# Reading a nanobody's interface with ArbA

The target is extracellular exo-alpha-(1->5)-L-arabinofuranosidase ArbA from Cellvibrio japonicus.

Target sequence: KQVDVHDPVMTREGDTWYLFSTGPGITIYSSKDRVNWRYSDRAFGTEPTWAKRVSPSFDGHLWAPDIYQHKGLFYLYYSVSAFGKNTSAIGVTVNKTLNPASPDYRWEDKGIVIESVPQRDLWNAIDPAIIADDHGQVWMSFGSFWGGLKLFKLNDDLTRPAEPQEWHSIAKLERSVLMDDSQAGSAQIEAPFILRKGDYYYLFASWGLCCRKGDSTYHLVVGRSKQVTGPYLDKTGRDMNQGGGSLLIKGNKRWVGLGHNSAYTWDGKDYLVLHAYEAADNYLQKLKILNLHWDGEGWPQVDEKELDSYISQRLK

Starting nanobody, numbered sequentially along the chain: QLQLVESGGGLVQPGGSLRLSCEASGFTFDHYAMGWYRQAPGKQRELVAFITWSGSTKYADSVKGRFTISRDNAKNTVYLQMNSLRPEDTAIYYCATKTPYNRVTEGTYRNWGKGTPVTVSS

The predicted pose of the binder on its target:
Amino acid sequence: KQVDVHDPVMTREGDTWYLFSTGPGITIYSSKDRVNWRYSDRAFGTEPTWAKRVSPSFDGHLWAPDIYQHKGLFYLYYSVSAFGKNTSAIGVTVNKTLNPASPDYRWEDKGIVIESVPQRDLWNAIDPAIIADDHGQVWMSFGSFWGGLKLFKLNDDLTRPAEPQEWHSIAKLERSVLMDDSQAGSAQIEAPFILRKGDYYYLFASWGLCCRKGDSTYHLVVGRSKQVTGPYLDKTGRDMNQGGGSLLIKGNKRWVGLGHNSAYTWDGKDYLVLHAYEAADNYLQKLKILNLHWDGEGWPQVDEKELDSYISQRLK
Amino acid sequence: QLQLVESGGGLVQPGGSLRLSCEASGFTFDHYAMGWYRQAPGKQRELVAFITWSGSTKYADSVKGRFTISRDNAKNTVYLQMNSLRPEDTAIYYCATKTPYNRVTEGTYRNWGKGTPVTVSS
Repeated sequence: KQVDVHDPVMTREGDTWYLFSTGPGITIYSSKDRVNWRYSDRAFGTEPTWAKRVSPSFDGHLWAPDIYQHKGLFYLYYSVSAFGKNTSAIGVTVNKTLNPASPDYRWEDKGIVIESVPQRDLWNAIDPAIIADDHGQVWMSFGSFWGGLKLFKLNDDLTRPAEPQEWHSIAKLERSVLMDDSQAGSAQIEAPFILRKGDYYYLFASWGLCCRKGDSTYHLVVGRSKQVTGPYLDKTGRDMNQGGGSLLIKGNKRWVGLGHNSAYTWDGKDYLVLHAYEAADNYLQKLKILNLHWDGEGWPQVDEKELDSYISQRLK
Repeated sequence: QLQLVESGGGLVQPGGSLRLSCEASGFTFDHYAMGWYRQAPGKQRELVAFITWSGSTKYADSVKGRFTISRDNAKNTVYLQMNSLRPEDTAIYYCATKTPYNRVTEGTYRNWGKGTPVTVSS
């Protein structure tokens, strides 16, 4: 059966897979086979101490995690936000192992990485995803609505922007100049994820609206660039900062609102990991792991028939 | 598969008490806020009480001091204790969830039980 998760990201330690989901304290599941998942832990037993200062409406759910392994440590990035507002922040907590039975298991919160403030910032500090470039520099992508998706250099310990700061716009959709800066607006783009493959960095982005059961319009688009900083161009050569984005996959009658993906290479194969809402089960959000194939021109492809098959069939 | 099953309704005299239960299954119950709603004949469905995943509560003004919502996450169950019942409390009572991943207004996309009728009359 499909596991109930939203905004899933995944990593492996030894022979154990770990899955991280939006939820109270960031919900963590473990598996030996990526098919059968059991509850493991929450990264936070109590909310981050700064959460309500940043977002007064914060309700205890941490959003949109990303998990990144670097120099023997696991970095878990998370978002603090409130509905419809860019009073938000991305934080990071660090662990030496993901195994709760280890004496070294302890999440050590390192606090805020970046914070967005209404009227000051025309961007929303949520939906982090980490990518290292070919020179070993580590970057964070992020963003949701407003002025779109951003990418910035992380400092050496991966807890703050680098000094001097270096920021790039990597994707955005048109936003009315008449819209008040405090409002999310009509530019329905969020949840960036960057995968390095061959000569290119591939930027995946979620367009549309999640979270509306059968009315969800969420779907995935892609662009690519030879540089992590962009410009990211779609199949027709349009810049993702100017509305470009080639469709990768969208829903069907059974599976709606596909998005908030991550992408991984495991054991020589490439996978797309995301959630989808199951129509037959009250549009509950379920984990999807899909094979990511590449055409002769190097563009990613997903077989839509895999939406209707079991994960176990795809992983064998 | 998501299920919400209400029970505990019935006929009661004014001033009496009832305890409603809603057993939930098929989803990660402790991620969800839960609520009780009611619908009287010819009227729109209205919120009665609401409880977050962490136990914070809100009540409609018409029931404050008389009704208590609670939850037991170990049993995947939400309760509504209804005391000092009045004829205007007569309605079908529905258990509902609110998706925790909703970036839209509260209440827009809820999952509903089938309801349990409550009649308050002498």

Every structure and every effect on binding described here comes from computation, not experiment.

## CDR1 and the middle of CDR3

Problem 1. In the binder's CDR1, D30 forms a salt bridge with target R42. Could D30E give the binder a tighter hold?

Solution. No, the predicted hold is far looser. No reliable pose emerges. The charge is unchanged, so glutamate's extra length may be at fault.

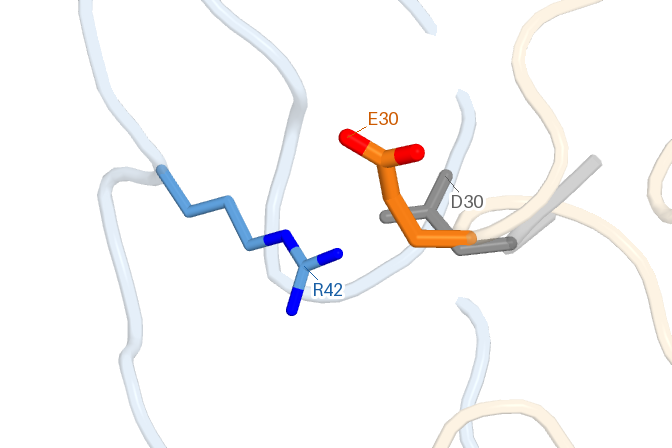
D30E near target R42, with the old side chain gray, the new one orange and target residues blue. In every panel, a dashed line is a polar contact in that particular model; the text goes by what most predictions agree on, which may be fewer bonds.

Problem 2. V104 in CDR3 only grazes target F83, C211 and R212. Does V104L hurt or help binding?

Solution. It helps predicted binding and is carried forward. L104 rests against target F145 and makes a backbone-to-backbone hydrogen bond with target G84. Binder Q1, H31 and W53 also gain contacts. The longer hydrophobic side chain probably reaches an aromatic surface that valine misses.

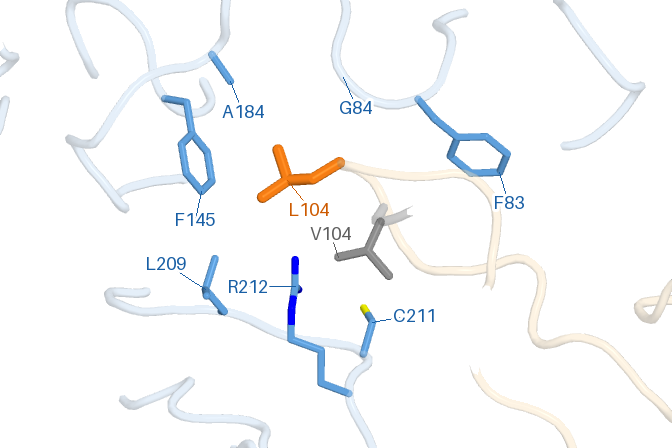
V104L among target residues including F83, G84 and F145.

Problem 3. D30S puts a small, neutral side chain in place of the aspartate paired with target R42. Which binds more strongly, this variant or the best design so far?

Solution. The best design so far is predicted to bind far more strongly. The variant cannot be placed with confidence. Together with D30E, this suggests that both charge and length matter here.

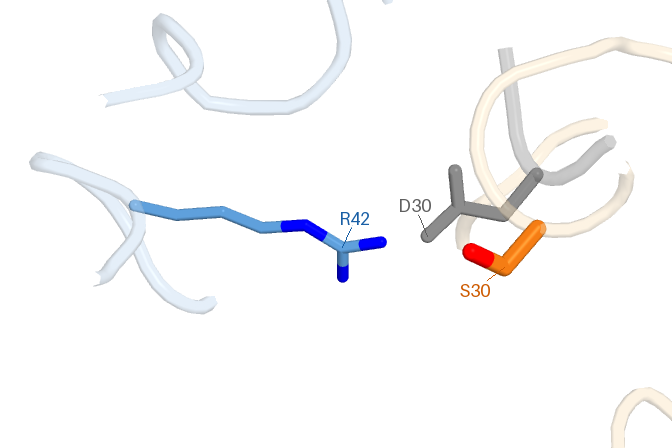
D30S beside target R42.

Problem 4. H31 in CDR1 lies against target P24, T27 and H61, hydrogen bonding to T27 and, through its backbone, to H61. Could H31F tighten the hold?

Solution. No, the modelled hold is much looser, and the pose is uncertain. Phenylalanine keeps a ring but lacks histidine's nitrogens, so it presumably forfeits the bond to target T27.

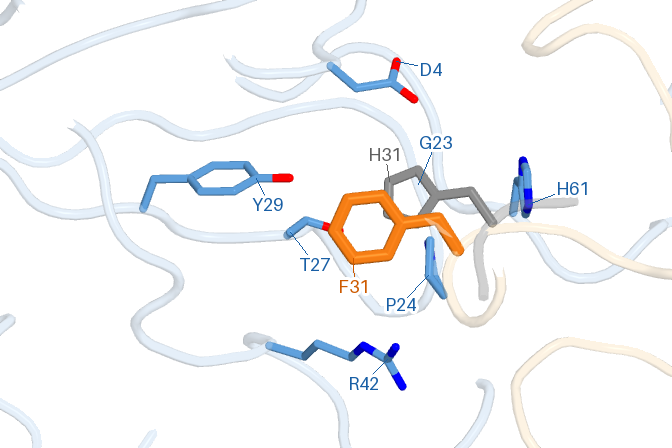
H31F with target residues including P24, T27 and H61.

Problem 5. Y32 in CDR1 hydrogen bonds to target Q285, while N102 in CDR3 touches target C211. Does Y32H/N102S hurt or help?

Solution. It hurts predicted binding badly, leaving no dependable pose. The shorter side chains may fall short of their partners, but this step cannot separate the two changes.

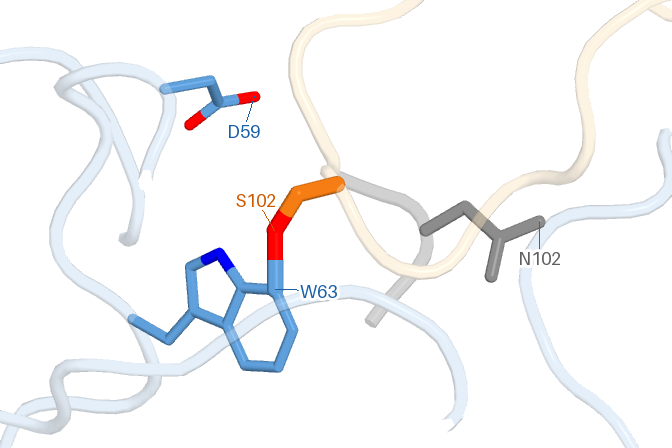
N102S with target D59 and W63, the old binder laid onto the new pose.

Problem 6. H31Y offers a hydroxyl-bearing ring where histidine meets target P24, T27 and H61. How does it rank against the best design so far?

Solution. The variant's computed binding is far weaker, with no trustworthy pose. Tyrosine can hydrogen bond yet fares poorly, as phenylalanine does, so the site probably needs histidine's compact shape as well as its polarity.

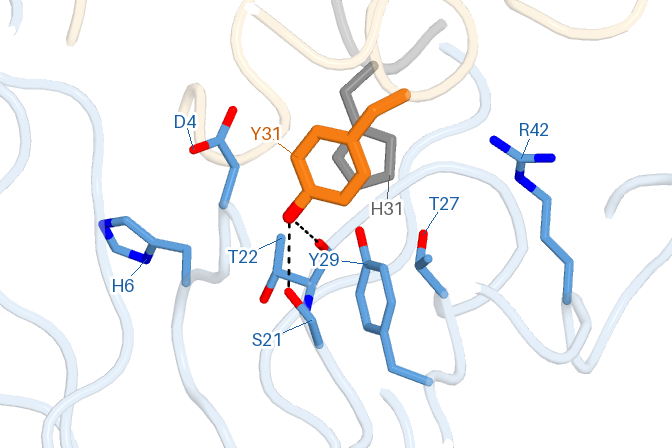
H31Y with target residues including T22, T27 and Y29.

## CDR3 and CDR2

Problem 7. In CDR3, N102 touches target C211, and the backbone of R110 hydrogen bonds to target K213. Could N102D/R110W give a tighter hold?

Solution. Yes, the predicted hold is far tighter, and both changes are kept. D102 still touches target C211 and adds a salt bridge with target R212. W110 only brushes target K213, while binder R103 gains contact with target I126. Adding a negative charge and removing a positive one plausibly suits this basic patch, though neither change is tested alone.

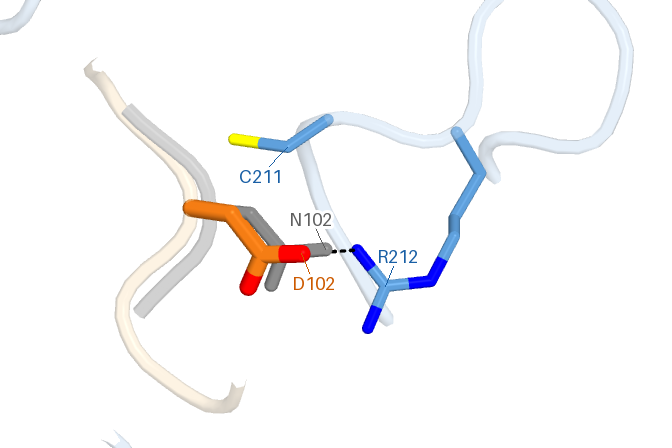
N102D beside target C211 and R212.

Problem 8. W53 in CDR2 lies against target P24, D59 and H61 and hydrogen bonds to the D59 backbone. W110 in CDR3 lightly touches target K213. Does W53E/W110R hurt or help?

Solution. It hurts modelled binding severely, and no convincing pose remains. Glutamate gives up a broad ring and could be repelled by target D59. However, restoring R110 near target K213 may also contribute.

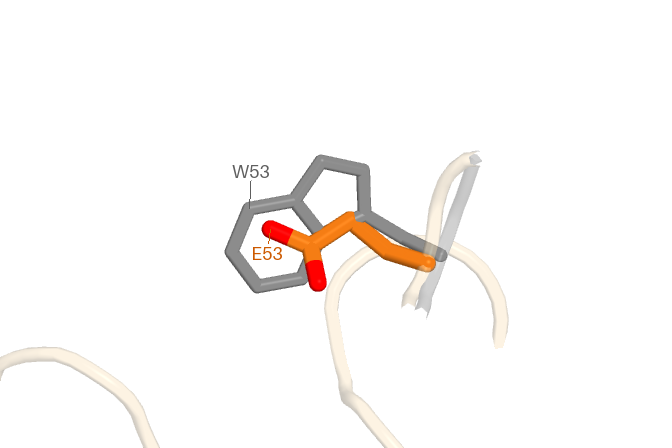
W53E, with the old binder laid onto the new pose.

Problem 9. S54 in CDR2 has no steady contact with the target. Which binds more strongly, S54Q or the best design so far?

Solution. Neither: they look about equivalent in the prediction, so the change is not kept. Q54 skims target E47, D59 and G60, while binder Q1, W53 and R103 lose some packing. These glancing contacts seem to offer no net benefit.

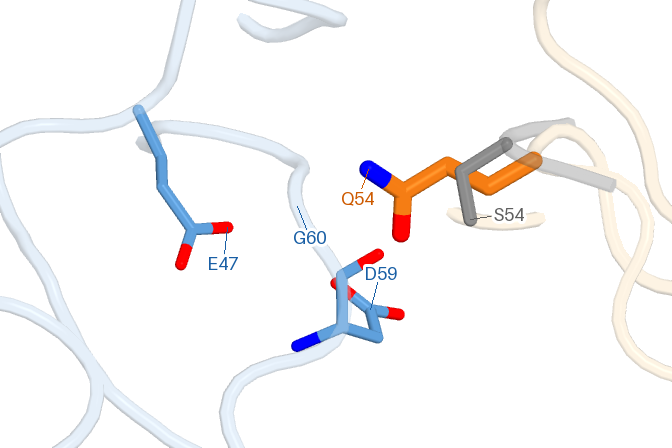
S54Q near target E47, D59 and G60.

## Contacts across the CDR loops

Problem 10. T28 in CDR1 hydrogen bonds to target D4 through both backbone and side chain. Could T28R tighten the hold?

Solution. No, a looser hold is predicted. R28 rests against target D4 and bonds to target Y29, but the hydrogen bonds to D4 are gone, and its positive charge sits close to target R42. Both effects probably count against it.

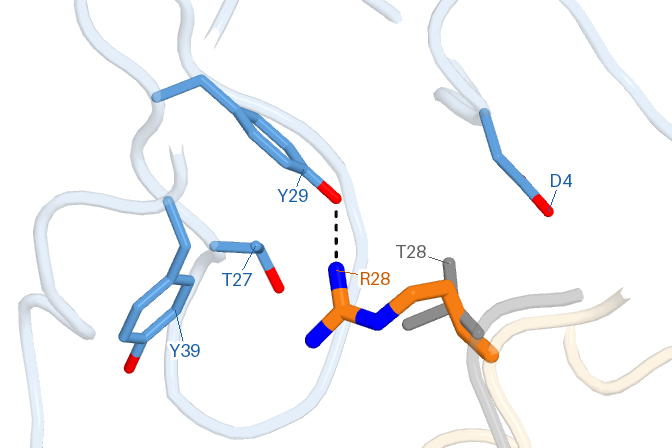
T28R with target D4, T27, Y29 and Y39.

Problem 11. S54N puts a short amide in place of the CDR2 serine, which has no lasting target partner. Does it hurt or help?

Solution. It helps computed binding and joins the best design so far. N54 makes only faint contact with target D59, so the contacts do not explain why asparagine improves on serine when glutamine does not.

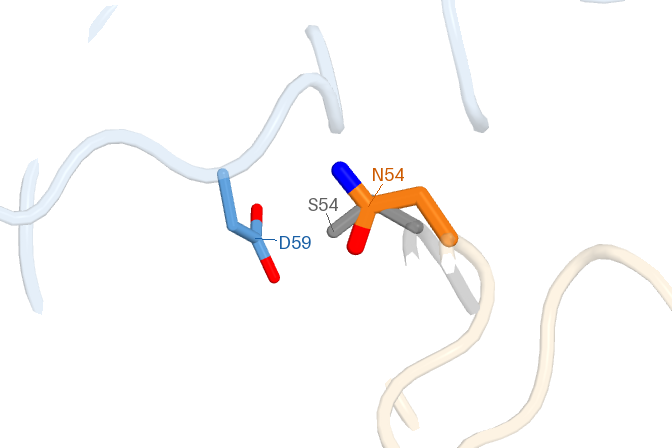
S54N beside target D59.

Problem 12. Y101 in CDR3 nestles against target H6, T22 and Q285. How does Y101L rank against the best design so far?

Solution. The best design so far is expected to bind much more strongly. L101 shifts to target H61 and hydrogen bonds to target Q285 through its own backbone. Binder T99 and P100 gain contacts, but L2 and H31 lose some, including the H31 bond to target T27. The aromatic ring may help seat the wider interface.

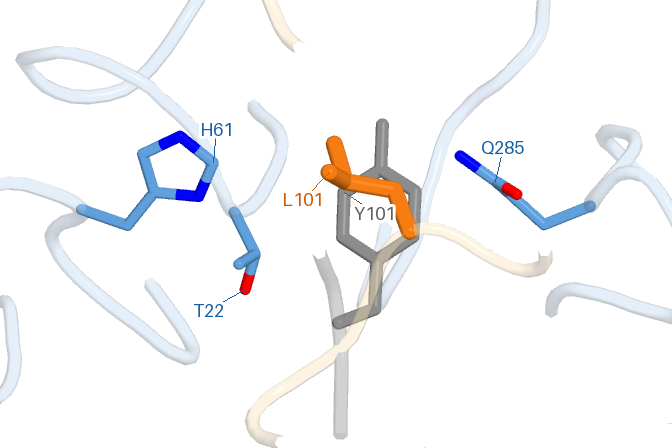
Y101L with target T22, H61 and Q285, the old binder laid onto the new pose.

Problem 13. Y109 in CDR3 lies along target R212, K213 and D215 and hydrogen bonds to D215. Could Y109E give a tighter hold?

Solution. No, the modelled hold is looser. E109 still touches target R212 and K213 and bonds to their backbone, but it forms no salt bridge and loses target D215. A tyrosine hydroxyl can donate a hydrogen bond to that aspartate, whereas a carboxylate is likely to repel it.

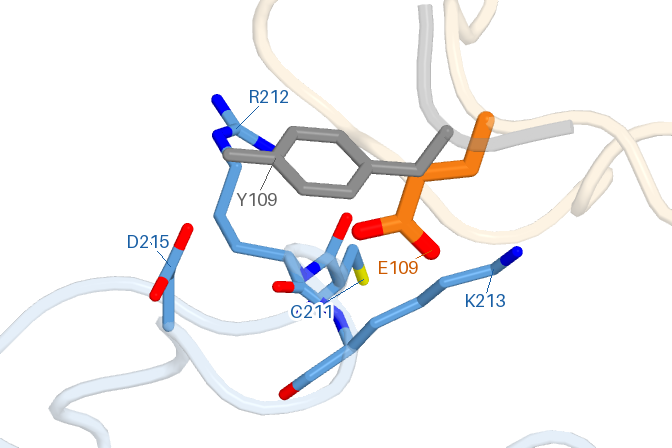
Y109E with target C211, R212, K213 and D215.

Problem 14. F27 in CDR1 rests on target L284, and Y101 in CDR3 meets target H6, T22 and Q285. Does F27R/Y101I hurt or help?

Solution. It hurts predicted binding greatly, and the pose is unresolved. Losing both aromatic rings probably removes useful packing. Y101L points the same way, but the share of each change here is unknown.

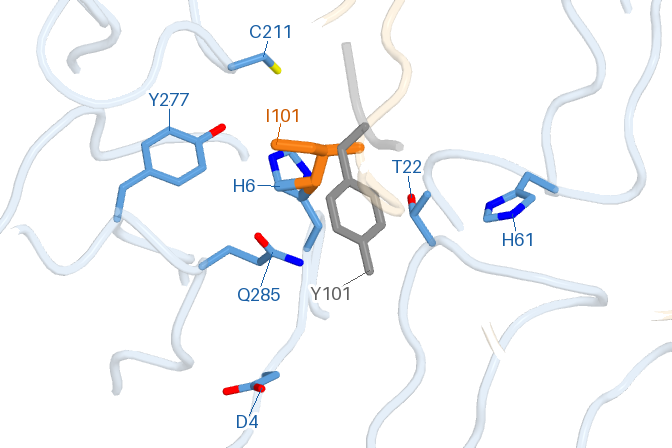
Y101I with target residues including H6, T22 and Q285.

## The whole interface

The best design overall carries S54N/N102D/V104L/R110W. It has a confidently modelled interface and is predicted to bind far better than the start.

Final sequence: QLQLVESGGGLVQPGGSLRLSCEASGFTFDHYAMGWYRQAPGKQRELVAFITWNGSTKYADSVKGRFTISRDNAKNTVYLQMNSLRPEDTAIYYCATKTPYDRLTEGTYWNWGKGTPVTVSS

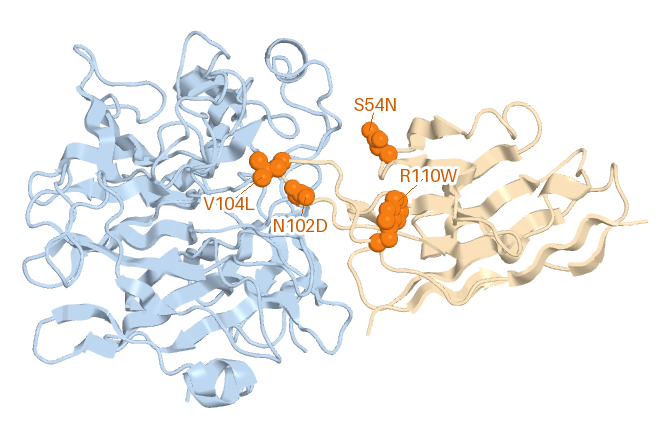
The final complex, with the target pale blue, the binder pale orange and side chains that differ from the start as orange spheres.

In CDR1, the predictions favor compact polar side chains: T28 bonded to target D4, D30 paired with target R42, and H31 bonded to target T27. In CDR2 they favor asparagine at 54 and, less certainly, the broad ring of W53 against target P24 and H61.

In CDR3, they favor aromatic Y101 against target H6, T22 and Q285, hydrophobic L104 on target F145, and Y109 bonded to target D215. D102 and W110 are favored as a pair beside target R212 and K213. Binder R103, never varied, forms salt bridges with target D7, D127 and E190.

The predictions disfavor lengthening or neutralizing binder D30, larger rings at 31, arginine at 28, an aliphatic replacement at 101, and glutamate at 109.